# An Antibody Fv against Ribosomal Protein L21e

Target, 50S ribosomal protein L21e: MIGLSRLIKEYEVGEKVAIKIDPSVHKRRPHRRYQGKIGTIVEKRGRAYVVEISVGRRKVRKIICGREHIRGVS

Starting antibody Fv, heavy and light chains: VH: EVKLEESGGGLVQPGGSMKLSCAASGFTLSDYTFDWVRQSPEKGLEWVAEIKSKSRGGAIHYAESVKGRFTVSRDDSKSSVYLQMNSLRAEDTGIYYCSGGNFLYWGQGTLVTVSA VL: QVVLTQSPGIMSASPGEKVTITCSASSSVKEIYWFQQKPGTSPKLWIYSTNLLRSGVPARFRGSGSGTSYSLTISRMEAEDAATYYCQQRDKYPITFGGGTKLEIK

Residues are numbered sequentially along each chain. The structures and the effects on binding are plausible estimates from a structure prediction model; nothing here was measured.

The site on the target is mostly strand, with charge of both signs. Glu10, Glu12 and Glu15 lie near Lys9, Lys16 and Lys44, while Val13, Ile38 and Val42 offer small greasy patches. In the starting model, the heavy chain covered the acidic stretch: Arg56 formed salt bridges with target Glu12 and Glu15, Thr33 and Ser53 hydrogen-bonded to Glu12, and Asp31 paired with Lys44. The light chain reached Lys16, Thr40, Glu52, Val60 and Arg58.

## Heavy Asn102Lys + light Ser55Tyr

Heavy Asn102 hydrogen-bonded to target Glu12 and to the backbone of Val13. Light Ser55 packed on Glu52 and Val60, its own backbone bonding to Glu52. Together the changes were predicted to be helpful, and both entered the working design. Lys102 formed a salt bridge with Glu12 and also packed on Gly14; Tyr55 kept the serine's contacts and added Lys62. Opposite charge and a larger contact surface probably contributed, in unknown shares.

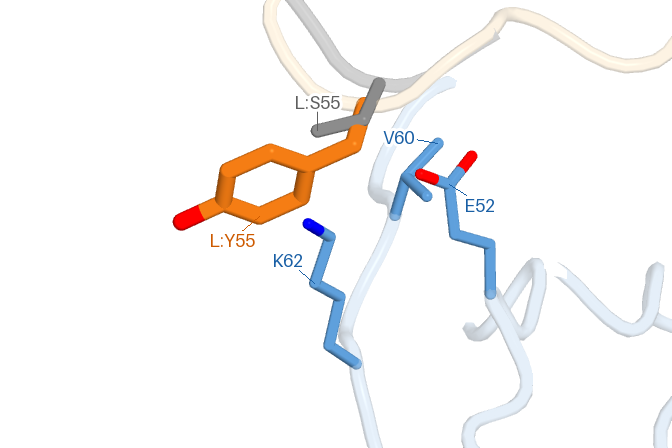
Light Ser55Tyr beside target Glu52, Val60 and Lys62, with the old side chain gray, the new one orange and the target blue. Each close-up shows one of several predicted models, with close polar atoms joined by dashes; the discussion ignores those that don't recur across predictions.

## Heavy Ser30Gly + heavy Lys102Asn + light Leu52Ile + light Tyr55Ser

This variant put back the starting residues at heavy 102 and light 55. Heavy Ser30 had no steady target contact, and light Leu52 only grazed the target around Lys16 and Ile38. The variant was far inferior by the score, so the working design stood. Asn102 regained its hydrogen bonds but not the salt bridge, and Ser55 lost Lys62 and the backbone bond to Glu52. Ile52 did pack on Lys16. The lost charge pair and aromatic ring may explain part of the large drop.

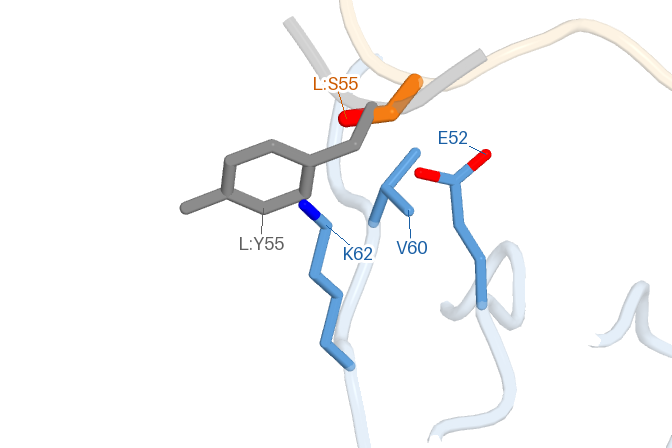
Light Tyr55Ser beside target Glu52, Val60 and Lys62.

## Heavy Asp31Phe + heavy Arg56Lys

Asp31 held target Lys44 through a salt bridge, and Arg56 bridged Glu12 and Glu15 with Lys9 close by. The score barely moved: the pair was predicted to be harmless, and the working design was left unchanged. Phe31 packed on Glu10 and Lys44 and made a backbone-to-backbone hydrogen bond with Val13, while Lys56 kept only the bridge to Glu15. Aromatic packing seems to have offset the lost charge pairs.

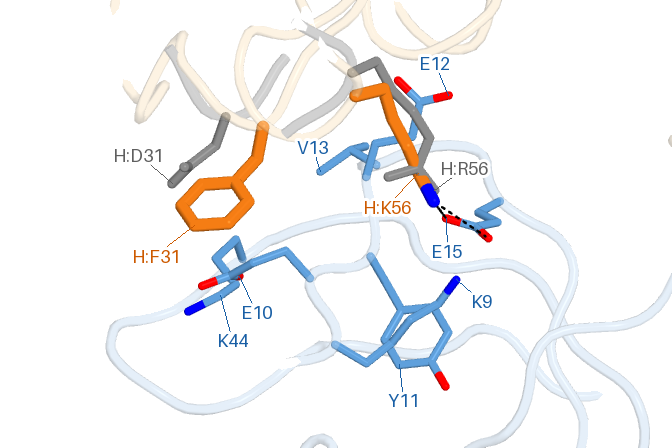
Heavy Asp31Phe and Arg56Lys near target Lys9, Glu10, Tyr11, Glu12, Val13, Glu15 and Lys44.

## Heavy Thr28Pro + heavy Lys102Asn + light Asn51Ser + light Tyr55Ser

Heavy Thr28 and light Asn51 had no steady target contact; Lys102 and Tyr55 had the contacts described above. The variant was inferior by the score and was not adopted. Asn102 kept a hydrogen bond to target Glu12 but lost the salt bridge, and Ser55 kept its backbone bond to Glu52 but lost Lys62. Less charge pairing and less surface again look like the likely cause. Pro28 and Ser51 still touched nothing steadily, so the contacts don't reveal their part.

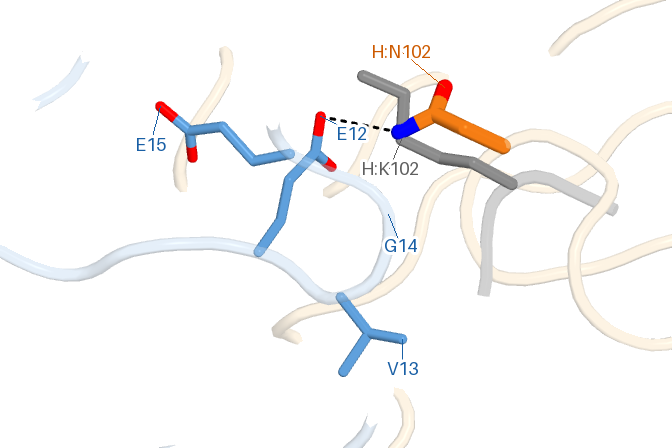
Heavy Lys102Asn near target Glu12, Val13, Gly14 and Glu15.

## Heavy Lys102Asn + light Leu52Tyr

Here Tyr55 stayed in place, while Lys102, bridged to target Glu12, and the lightly touching Leu52 were replaced. The outcome was predicted to be harmful, and the working design did not change. Tyr52 packed on Ile38 and light Arg54 gained a salt bridge with Glu52, yet these gains did not rescue the variant. Loss of the positive charge facing Glu12 is a reasonable suspect, though Tyr52 could share the blame.

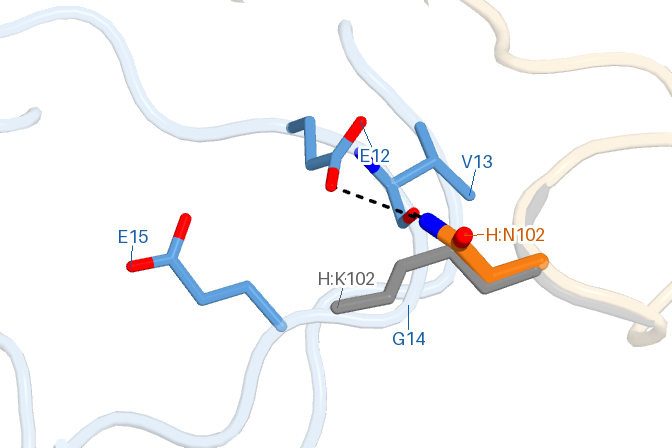
Heavy Lys102Asn near target Glu12, Val13, Gly14 and Glu15, in the variant that also carried light Leu52Tyr.

## Heavy Asp31Ala + heavy Ser53Lys + light Lys30Gln

Asp31 paired with target Lys44, Ser53 hydrogen-bonded to Glu12, and light Lys30 had no steady contact. The variant was far inferior by the score, and none of it was kept. The model settled on no reliable pose, so there are no new contacts to read. Ala31 has neither aspartate's charge nor phenylalanine's bulk, which may have weakened the hold near Lys44.

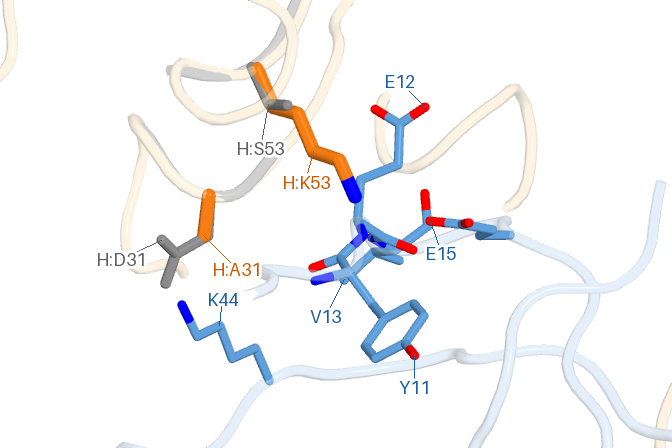
Heavy Asp31Ala and Ser53Lys, laid onto the earlier design's pose, near target Tyr11, Glu12, Val13, Glu15 and Lys44.

## Heavy Tyr32Asp + heavy Thr33Asn + heavy Ser53Tyr + heavy Arg56Asn

All four residues touched the target: Tyr32 packed on Val13, Thr33 and Ser53 hydrogen-bonded to Glu12, and Arg56 bridged Glu12 and Glu15. Replacing them together was predicted to be severely harmful, and the working design stayed put. Again no trustworthy pose emerged. Asn56 carries no charge to answer the two glutamates, one likely weakness among four changes that can't be separated.

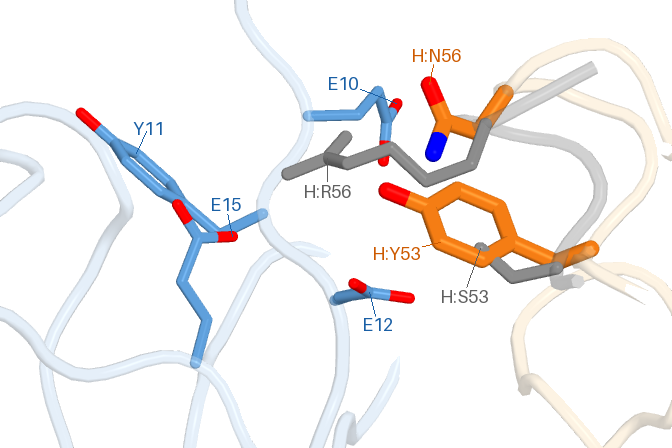
Heavy Ser53Tyr and Arg56Asn, laid onto the earlier design's pose, near target Glu10, Tyr11, Glu12 and Glu15.

## Heavy Arg56Lys + light Tyr48Leu

Arg56 held target Glu12 and Glu15, while light Tyr48 packed on Thr40 and hydrogen-bonded to Glu52. This variant was far inferior by the score and was set aside, without a dependable pose. Lys56 had been harmless alongside Phe31, so suspicion falls on Leu48, which cannot hydrogen-bond to Glu52 through its side chain. That remains an inference, since Phe31 was absent here.

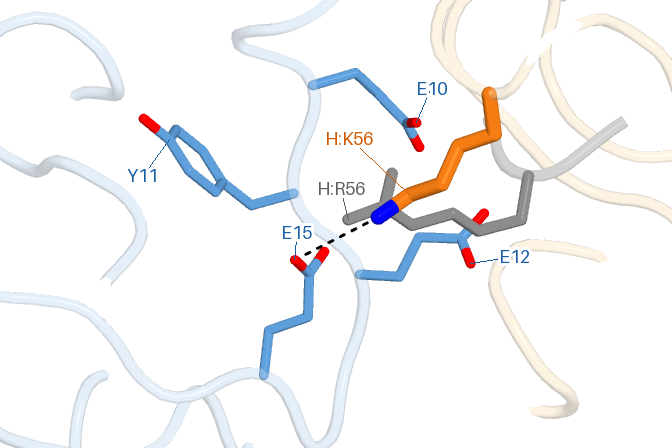
Heavy Arg56Lys near target Glu10, Tyr11, Glu12 and Glu15.

## Heavy Asp31Phe + heavy Ser55Ile + heavy Arg56Lys + light Leu52Met

The Phe31 and Lys56 pair returned, joined by changes at heavy Ser55, which lightly touched target Glu10 and Glu12, and light Leu52. This set was superior by the score, and all four changes were carried forward. Phe31 now reached Tyr49 as well as Glu10 and Lys44, Ile55 packed on Glu10, and Met52 packed on Ile38 and Gly39. Because Phe31 and Lys56 alone had been neutral, the added hydrophobic surface of Ile55 and Met52, as a pair, probably made the difference.

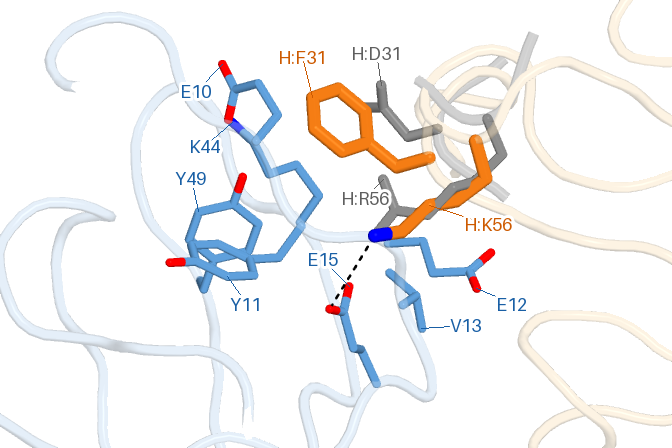
Heavy Asp31Phe and Arg56Lys near target Glu10, Tyr11, Glu12, Val13, Glu15, Lys44 and Tyr49.

## Heavy Lys102Trp + light Tyr48Asn + light Ser49Tyr

Lys102 bridged target Glu12, Tyr48 contacted Thr40 and Glu52, and Ser49 merely brushed Lys16. The combination was predicted to be helpful, and the working design took up all three changes. Trp102 packed on Glu12 and Gly14 and hydrogen-bonded to Glu12. Tyr49 packed on Lys16 and hydrogen-bonded to the backbones of Gly14 and Lys16, whereas Asn48 only skimmed Thr40. The two new aromatic side chains plausibly outweighed the lost salt bridge.

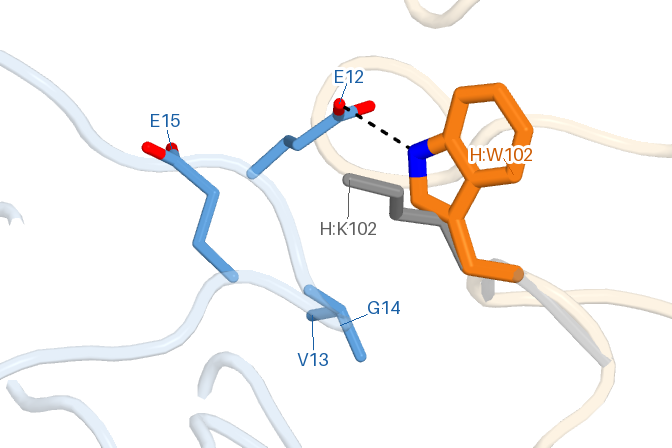
Heavy Lys102Trp near target Glu12, Val13, Gly14 and Glu15.

## Heavy Thr28Leu + heavy Tyr32Met + heavy Ile55Tyr + light Tyr55Lys

Tyr32 packed on target Val13 and hydrogen-bonded to the backbone of Lys44; Ile55 packed on Glu10, Tyr11 and Glu12; light Tyr55 covered Glu52, Val60 and Lys62. Thr28 scarcely touched Lys44. The variant was far inferior by the score and was dropped. Met32 kept Val13 but lost the hydrogen bond, heavy Tyr55 kept only Glu10, and light Lys55 no longer packed on Glu52. Placing that lysine beside target Lys62 also set like charges together, a possible contributor.

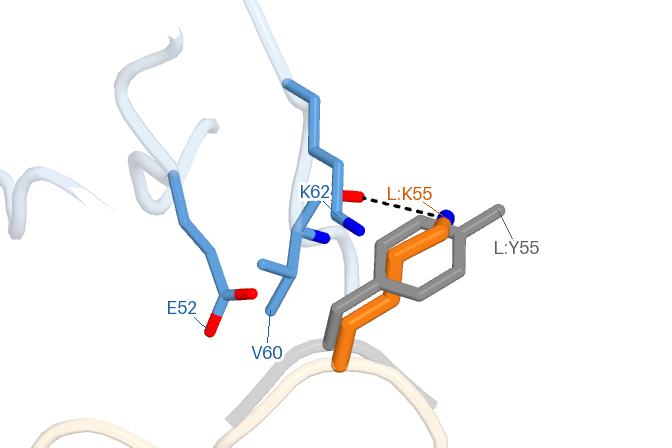
Light Tyr55Lys beside target Glu52, Val60 and Lys62.

## Heavy Ser53Arg + heavy Lys56Arg + light Tyr55Gly

Ser53 hydrogen-bonded to target Glu12, Lys56 bridged Glu15, and light Tyr55 covered Glu52, Val60 and Lys62. The changes were predicted to be harmful, so the working design was retained. Arg53 gained a salt bridge with Glu10, but Arg56 lost its acidic partners and was left near Lys9, and Gly55 made only slight contact. The missing tyrosine surface probably hurt, though the shares are unresolved.

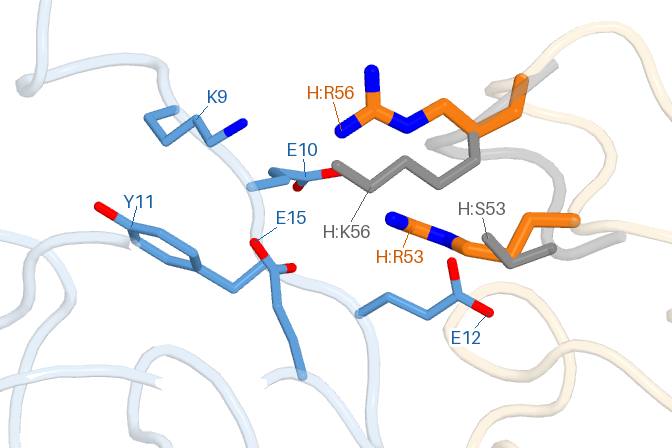
Heavy Ser53Arg and Lys56Arg near target Lys9, Glu10, Tyr11, Glu12 and Glu15.

## Heavy Ser53Gly + light Tyr49Phe + light Leu53Tyr

Ser53 bonded to target Glu12, Tyr49 packed on Lys16 and bonded to two backbones, and light Leu53 grazed Glu52 and Val60. The score was essentially level, and the working design was kept. Gly53 reached Glu12 through its own backbone, Phe49 kept the packing but lost the hydrogen bonds, and Tyr53 still only grazed. The aromatic ring at light 49 may therefore matter more than its hydroxyl, although small gains elsewhere could have compensated.

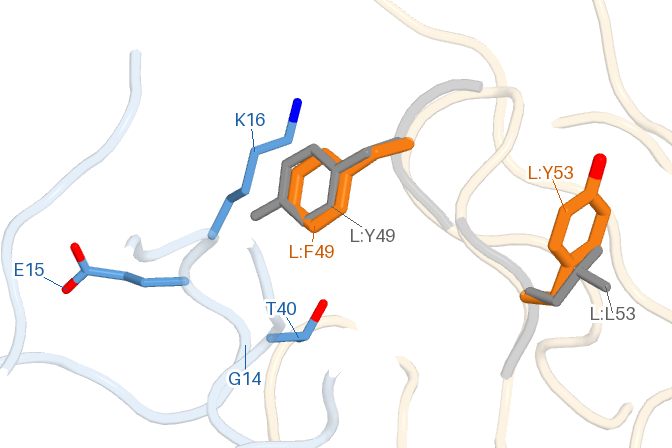
Light Tyr49Phe and Leu53Tyr near target Gly14, Glu15, Lys16 and Thr40.

## Heavy Phe31Asp + light Tyr49Ser + light Tyr55Ser

These three aromatic residues packed, respectively, on target Glu10, Lys44 and Tyr49; on Lys16; and on Glu52, Val60 and Lys62. Their replacement was inferior by the score and was not carried forward. Asp31 restored the salt bridge with Lys44 and kept the backbone bond to Val13, but both serines made only faint contact. Loss of aromatic surface at three places is the simplest reading.

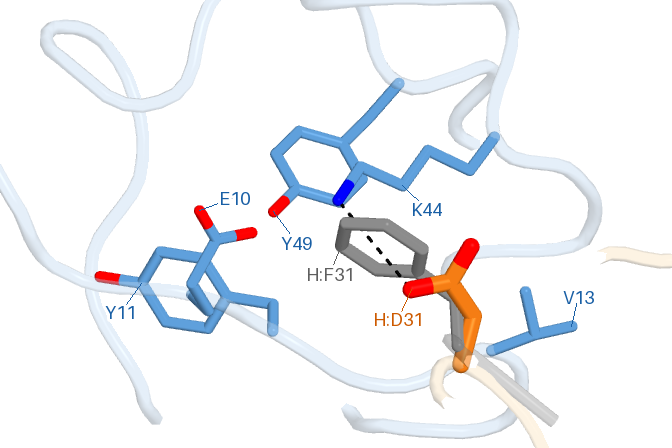
Heavy Phe31Asp near target Glu10, Tyr11, Val13, Lys44 and Tyr49.

## Heavy Phe31Trp + heavy Ile55Trp + light Tyr49Trp + light Arg54Glu

Phe31, Ile55 and Tyr49 had the packing already described, and light Arg54 formed a salt bridge with target Glu52. The variant was predicted to be severely harmful, and the working design remained. Trp31 kept every contact of Phe31, but Trp55 held only Glu10, and Trp49 exchanged its backbone bonds for one to Thr40. Glu54 faced Glu52, so repulsion between like charges is the clearest likely fault.

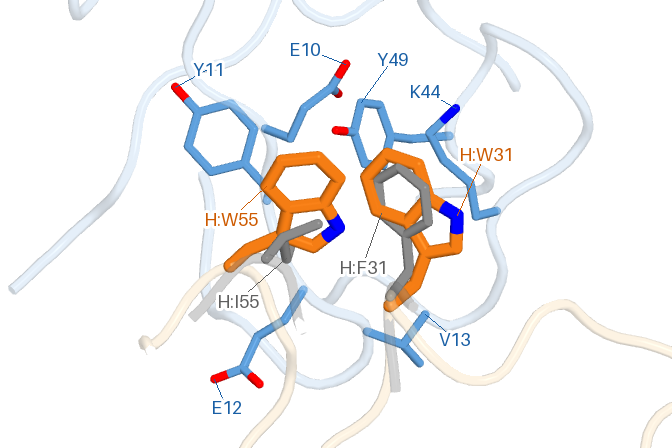
Heavy Phe31Trp and Ile55Trp near target Glu10, Tyr11, Glu12, Val13, Lys44 and Tyr49.

## The best design

The best design was the one formed when heavy Lys102Trp, light Tyr48Asn and light Ser49Tyr were added. It was far superior to the start by the score, with a confidently predicted interface.

Final antibody Fv, heavy and light chains: VH: EVKLEESGGGLVQPGGSMKLSCAASGFTLSFYTFDWVRQSPEKGLEWVAEIKSKIKGGAIHYAESVKGRFTVSRDDSKSSVYLQMNSLRAEDTGIYYCSGGWFLYWGQGTLVTVSA VL: QVVLTQSPGIMSASPGEKVTITCSASSSVKEIYWFQQKPGTSPKLWINYTNMLRYGVPARFRGSGSGTSYSLTISRMEAEDAATYYCQQRDKYPITFGGGTKLEIK

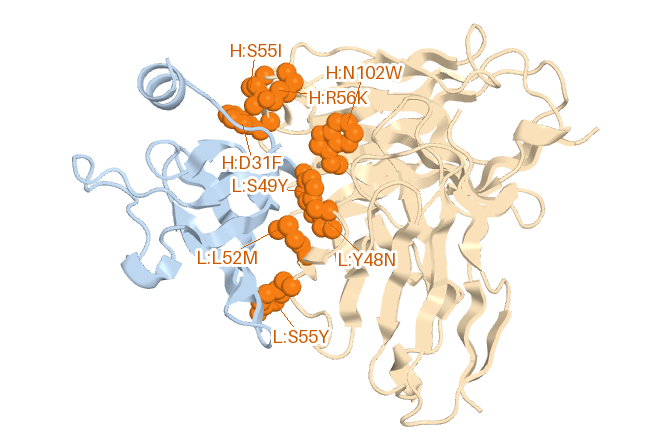
The whole final complex, target pale blue and binder pale orange, with side chains that differ from the start as orange spheres.

## What this target wants from a binder

The predictions favor a heavy chain that packs around the target's acidic stretch while still answering its charge. At heavy 31, phenylalanine served well against Glu10, Lys44 and Tyr49; alanine appeared only in a failed combination. Heavy 55 favored compact, greasy isoleucine, and the bulkier tyrosine and tryptophan both appeared in much poorer variants. Heavy 56 favored a positive charge near Glu12 and Glu15, with lysine adequate. At heavy 102, lysine looked better than asparagine, and tryptophan came with a further gain. Heavy 53 is best kept small: serine and glycine were tolerated, while lysine, arginine and tyrosine all came with losses. Heavy Tyr32 and Thr33 are prudent to keep.

On the light chain, the predictions favor an aromatic ring at 49 over Lys16, with tyrosine or phenylalanine suitable, and tyrosine at 55 across Glu52, Val60 and Lys62; serine, glycine and lysine at 55 all came in poorer variants. Methionine suited 52, and arginine at 54 suited Glu52. The main things to avoid are an acidic residue facing Glu52, loss of positive charge at heavy 56, and trading the aromatic contacts for small side chains. Most changes were tested in company, so these remain leanings rather than rules.